The starting design is a 120-residue nanobody (VHH) modelled against small ribosomal subunit protein eS24 from a Candidatus Bathyarchaeota archaeon. It lies across the target's β-strands, with its framework against an adjoining loop.

Target sequence: MRWLALKINVISNKRNELLKRNEVIFSISHNGSPTPSRIEVRREIARILKVDAERVYIRKIESVTGAAASIGEAHIYDSQDQAEIIEPEHIIRRNTQQNKGG

Starting nanobody: QVQLQESGGGLVQAGGSLRLSCAASGSTSEFLGMGWYRQAPGKQRELVAHSFLGGMRVYADSVKGRFTISRDNAKNTVYLQMNSLKPEDTAVYYCNALDFGDDFPLEKYWGQGTQVTVSS

Predicted structure:
């Protein structure tokens, strides 16, 4: 299967100094492609913002009815350790494929 | 409370143009997306165009090249320029705005609609 580039647009990137993270809102154009997985989105956000993927946690991705597009939110922590302290465990699991890898 | 007010609808002959406007009130933040849906009698509501913060725009195939969406984010206002109108474009046009709620479901706000009628 040929690898297709994701069309992700960063809508906002706000700094939260108390939680030592960036709070990113993004949109995805599906444009003839299936909705990408959380892992694919995590990797692409990390690439676009030039951060390690282990710092990126996709919280939720919701489709926009009829638009072939989605909106999502990601938290980008200063470190993986900070994420493990703050981010809910179920969000961490969804972003690391621990349940699917096993 | 968020309220969306559409304007600019009306009766026009085929080949003509209309410009729809939708102003949002009751929110101090910019919406993540604003756009237009339409519903013709007996049909389901369908996307026409949507404009997201950051510049992404989406159009239904049936309107590409004829309709142009734009936003004034400072005024929370979205516009739809409709050119080369066809009788098939006859519908009630609804403004839509998107934001995340506190608990992260996508909140969807709707206007009351404006009628566009295209006569042959």

Numbering runs sequentially along each chain, without an antibody scheme. The binder's L32 (CDR1), F52 and L53 (CDR2), and L98 and F100 (CDR3) cover a hydrophobic patch formed by target I11, I25, V64, A69 and I71. Framework residues Y37 and L47 meet the target's T65–A67 loop. All structures here are computational predictions, and each outcome comes from scoring the modelled interface, with nothing measured. Each design is built from and compared with the best so far, which I call the reference.

The first design combines L53M and M56V in CDR2, and it ranks worse. In the reference, L53 rests on target I11 and M56 lies along target S27, I28 and S29. The variant cannot be placed reliably on the target. A short, branched valine may lack methionine's reach, but either replacement could be responsible, and neither is kept.

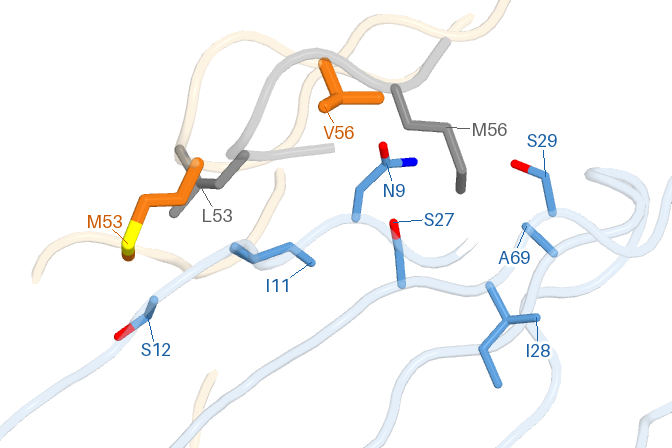
L53M and M56V near target I11, S27, I28 and S29, with old side chains in gray, new ones in orange and target residues in blue. The close-ups each come from a single predicted structure, whose polar contacts are dashed; the text counts only contacts that most of the models share.

K108Y, late in CDR3, outperforms the starting design in silico. The lysine hydrogen-bonds to target T65. Tyrosine does too, while also bonding to that residue's backbone and laying its ring against it. This fuller grip on the target loop probably outweighs the loss of contact between binder L32 and target I25. The design becomes the reference.

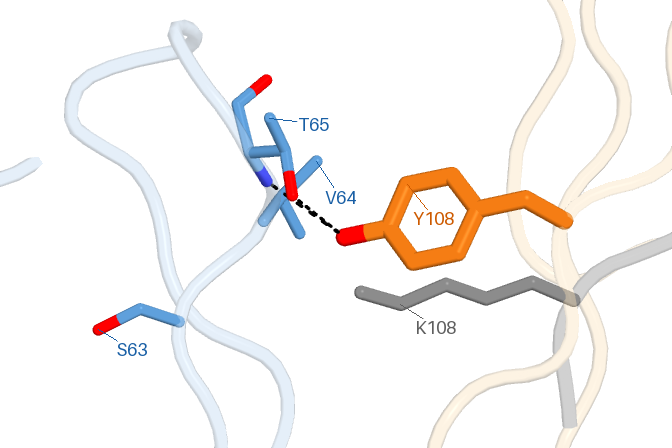
K108Y beside target S63, V64 and T65.

F100Y adds a hydroxyl to a CDR3 ring and is predicted to be neutral. Phenylalanine touches target I25 and I71 in this reference, whereas tyrosine keeps only I25. With CDR3 as it stands, the more polar ring seems to be accommodated without offering anything, so F100 stays.

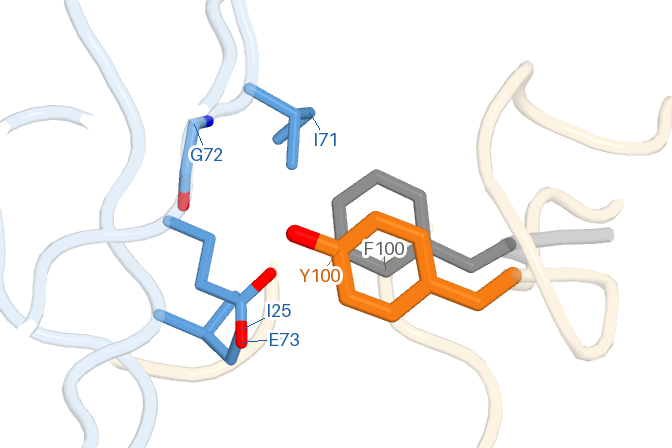
F100Y with target I25, I71, G72 and E73.

With P105N, also in CDR3, the design underperforms in silico. Proline only grazes target K60 and E62. Asparagine hydrogen-bonds to target K7, but the nanobody now sits in a different pose. A new hydrogen bond need not be a gain when it comes with a rearranged interface, and the replacement is dropped.

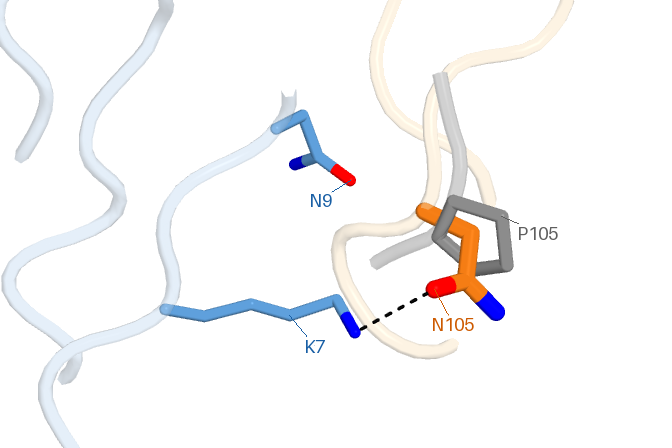
P105N near target K7 and N9, with the old binder laid onto the new pose.

M56Y in CDR2 ranks far worse. Methionine fits against target N9, S27, I28 and S29, and with tyrosine no dependable pose emerges. My inference is that a flexible chain can follow this strand surface in a way that a broad, rigid ring cannot. The reference keeps M56.

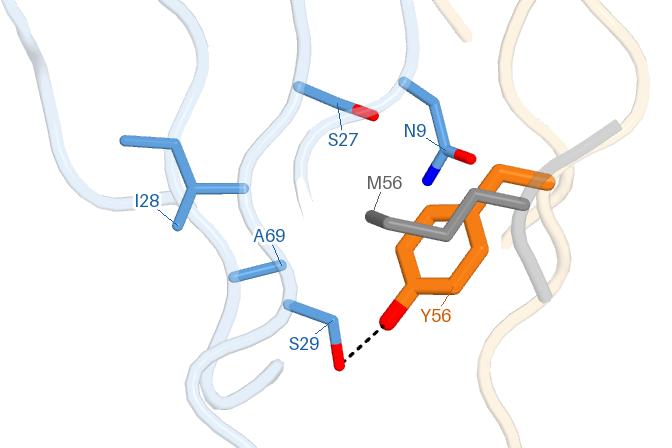
M56Y with target N9, S27, I28 and S29.

F104G removes an aromatic side chain from CDR3 and is predicted to be beneficial. Phenylalanine leans on target K60 and E73, while glycine hydrogen-bonds to K60 through its own backbone. Binder F100 also gains contact with target K60 and G72. Removing the bulk plausibly lets the loop settle closer and gives the remaining ring room. F104G joins K108Y in the reference.

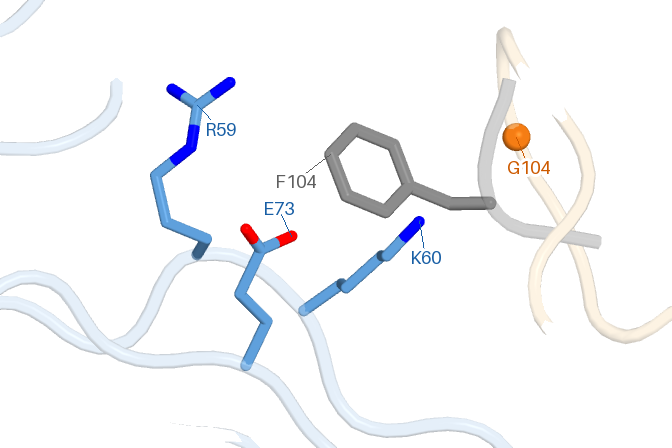
F104G beside target R59, K60 and E73.

L98I, at the start of CDR3, leaves the ranking about the same. Both isomers touch target V64, and isoleucine reaches I71 as well, but the backbone bond from binder G104 to target K60 disappears. The gain and loss may cancel, and L98 is retained.

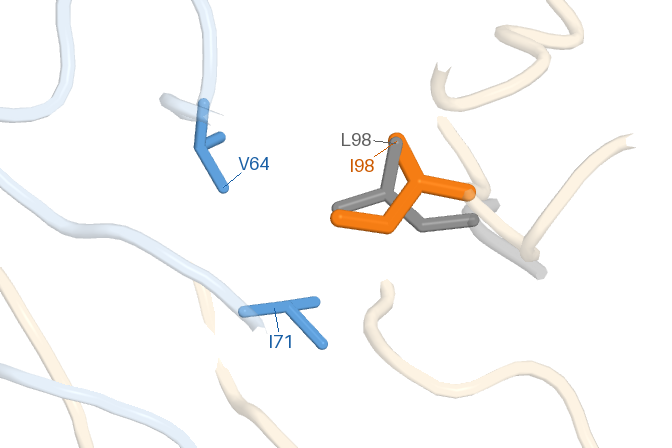
L98I with target V64 and I71.

D102R reverses a charge in CDR3, and the predicted effect is neutral. Neither side chain makes a lasting contact with the target, which probably explains why the charge matters so little. Binder F52 loses its contact with target S27 at no evident cost. The reference is unchanged.

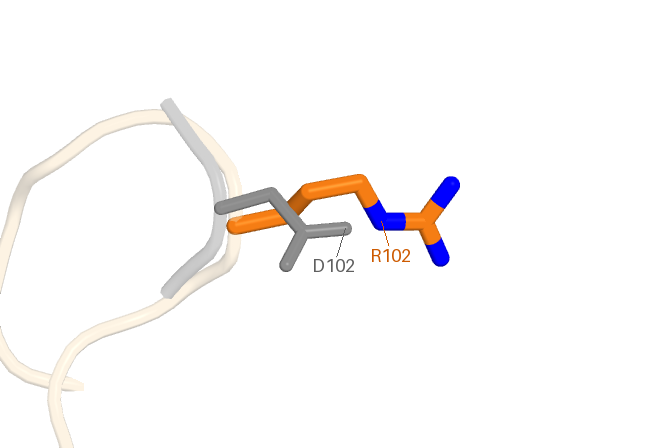
D102R, with no target residue close enough to be drawn.

Pairing G54H in CDR2 with L106H in CDR3 gives a design that ranks far worse. In the reference, the G54 backbone hydrogen-bonds to target N9, and L106 sits against target E62 and I71. The variant has no trustworthy placement. Histidine could crowd the close backbone approach at 54 or put a polar ring on hydrophobic surface at 106. These possibilities cannot be separated, and both replacements are discarded.

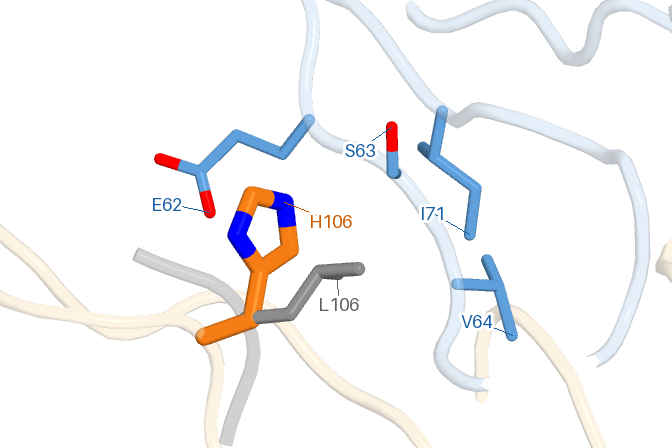
L106H near target E62, V64 and I71, with the variant laid onto the earlier design's pose.

P105G and L106I, neighbours in CDR3, together outperform the reference in silico. Position 105 only brushes target E62, before and after. Isoleucine at 106 keeps target E62 and I71 and adds V64, although binder L32 loses target I71. Glycine may free the loop while the β-branched side chain fits the patch more closely, but the credit belongs to the pair. Both are carried forward.

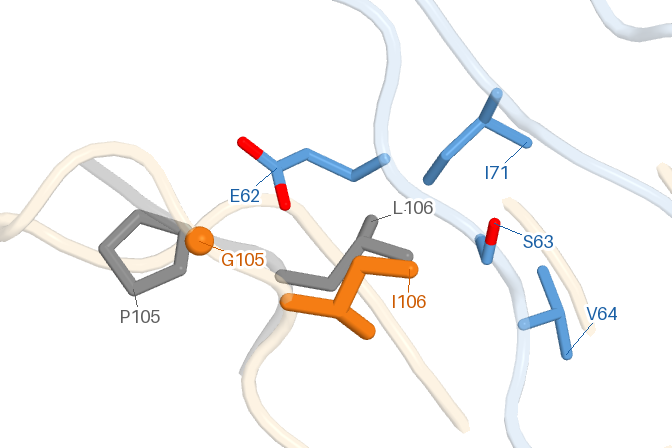
P105G and L106I with target E62, S63, V64 and I71.

M56S is predicted to be strongly deleterious. Methionine still spans target N9 and S27 through S29 in the reference, and the serine variant finds no convincing pose. Serine is probably too short and polar to cover that stretch. Taken with the tyrosine result, and less directly the valine one, this suggests that the site needs both length and flexibility. M56 stays.

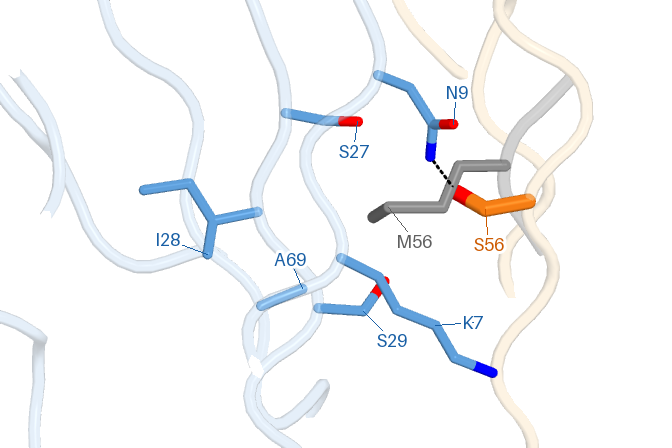
M56S near target N9, S27, I28 and S29.

The design carrying F100Y and I106L in CDR3 ranks worse. F100 now lies against target K60, E62, I71 and G72. Tyrosine keeps K60 but trades the others for I25 and E73, hydrogen-bonding to the latter. Leucine at 106 has the same partners as isoleucine, while binder L32 loses target I25. The ring's departure from I71 is a plausible cost, though this pair does not isolate it. Neither replacement is adopted.

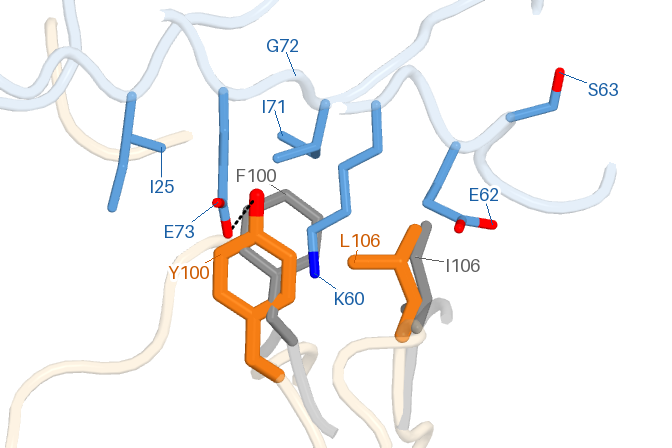
F100Y and I106L with target I25, K60, E62, I71 and E73.

L53A in CDR2 with Y108L in CDR3 underperforms by a wide margin in silico. Alanine still touches target I11, as leucine does. Leucine at 108, however, hardly reaches target T65 and has no hydroxyl to maintain tyrosine's hydrogen bonds. Binder F100 also shifts from target E62 and G72 toward I25, which binder L32 lets go. Losing the hold on T65 is the most visible explanation, but the smaller side chain at 53 may contribute. The reference stands.

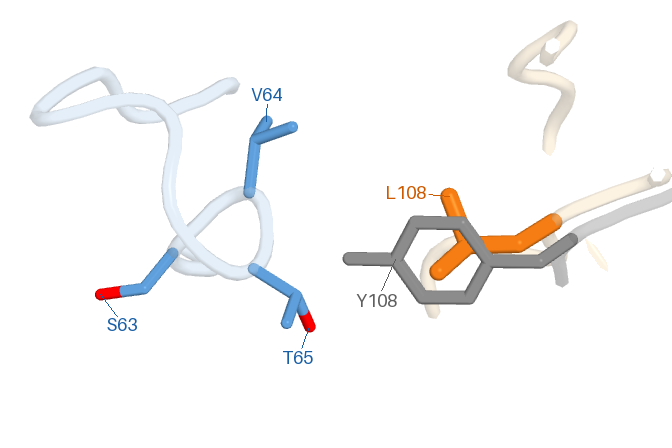
Y108L beside target S63, V64 and T65.

F100Y alone, made on the current reference, ranks far worse. Tyrosine contacts target I25 and K60, giving up E62, I71 and G72. Binder L32 loses target I25, and binder I106 loses target V64. The same replacement is neutral before positions 104 to 106 change, so the remodelled loop seems to seat the ring where an extra hydroxyl no longer fits. F100 is kept.

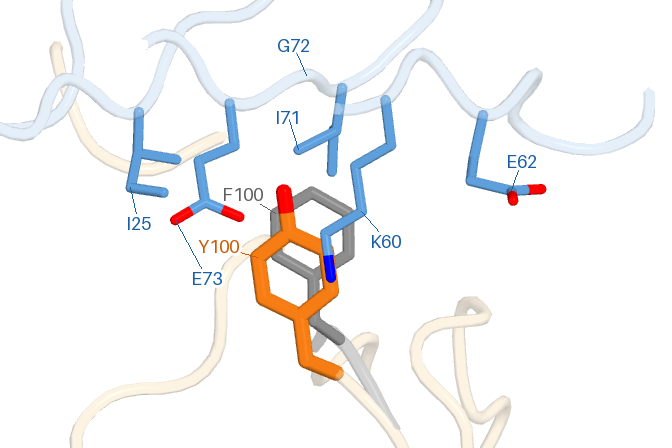
F100Y among target I25, K60, E62, I71 and G72.

For L53V in CDR2, the prediction is strongly deleterious. Leucine rests on target I11, and with valine the complex has no well-defined pose. Branching next to the backbone may disturb the turn that presents binder G54 to target N9, but there are no dependable new contacts to check this against. Leucine remains.

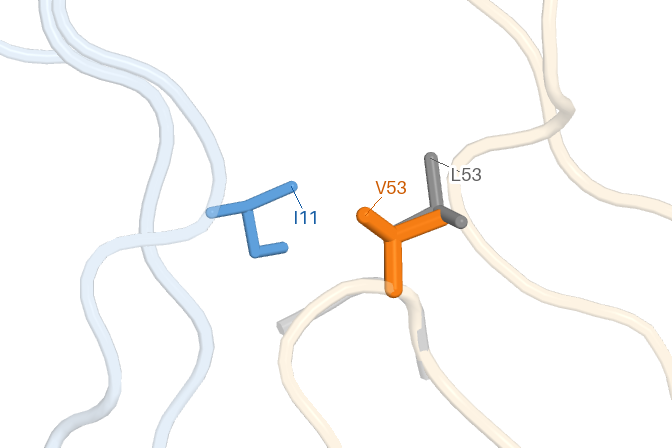
L53V next to target I11.

Combining L53V with I106L also ranks worse, though less severely. Here valine touches target I11 and makes a backbone hydrogen bond to N9, so it can be accommodated in some settings. Leucine at 106 retains target E62, V64 and I71. Binder L32 gains target I71, while binder F100 exchanges target E62 and G72 for I25. The contacts do not explain why the pair suffers less than L53V alone. Neither replacement is kept.

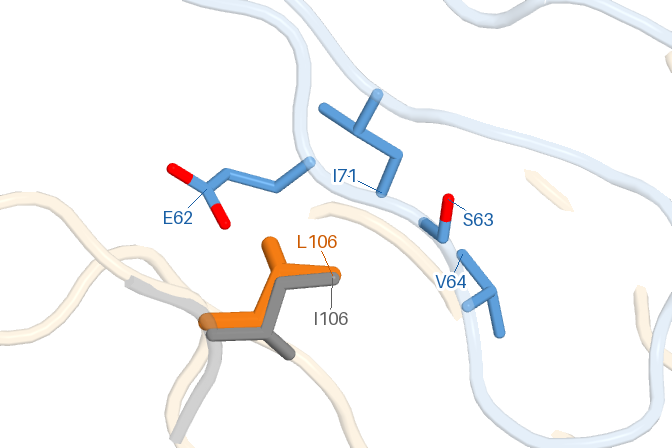
I106L with target E62, S63, V64 and I71.

L53V together with F100Y underperforms heavily in silico. The reference has L53 on target I11 and F100 on target K60, E62, I71 and G72, whereas the variant cannot be positioned with any certainty. Each replacement is already predicted to be deleterious alone on this background, and neither appears to compensate for the other. The reference is retained.

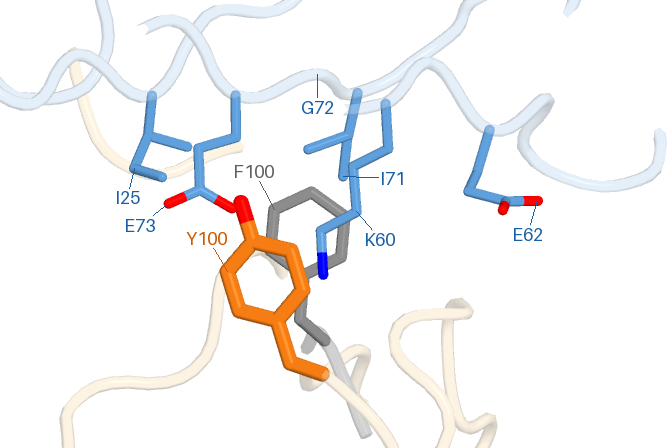
F100Y near target I25, K60, E62, I71 and G72.

The best design overall is the one that adds P105G and L106I to K108Y and F104G. It ranks far better than the starting nanobody, and its interface is predicted with confidence.

Final sequence: QVQLQESGGGLVQAGGSLRLSCAASGSTSEFLGMGWYRQAPGKQRELVAHSFLGGMRVYADSVKGRFTISRDNAKNTVYLQMNSLKPEDTAVYYCNALDFGDDGGIEYYWGQGTQVTVSS

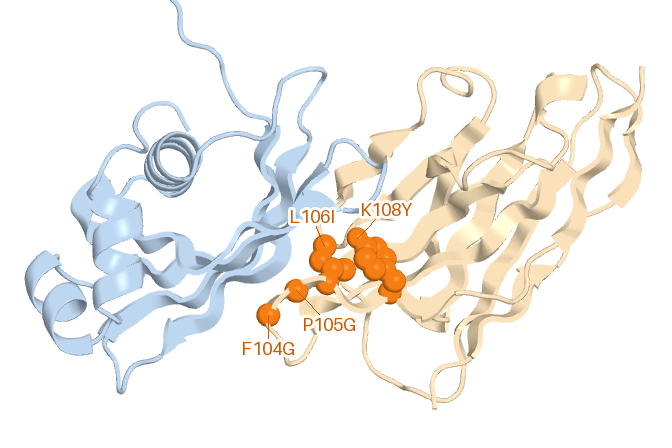
The whole final complex, with the target in pale blue, the binder in pale orange and the side chains that differ from the start as orange spheres.

Against this target, the predictions favor hydrophobic cover over the strands and hydrogen bonds at the edges. Binder F52, L98, F100 and I106 gather around target V64 and I71, while binder L32 and L53 extend the cover to target I25 and I11. A long, flexible methionine at binder position 56 suits the target's S27–S29 stretch. At the target loop, the binder's Y37 and Y108 offer T65 both ring contact and hydrogen bonding, with binder L47 alongside. Glycines at binder positions 54 and 104 bring backbone up to target N9 and K60, and G105 is favored in combination with I106.

The predictions argue against a small polar or bulky aromatic residue at binder position 56, valine at 53, asparagine at 105, and tyrosine at 100 once CDR3 is remodelled. Histidines at 54 and 106 are disfavored as a pair, as is L53A with Y108L. Isoleucine at 98 and a charge reversal at 102 appear tolerated but bring no predicted gain.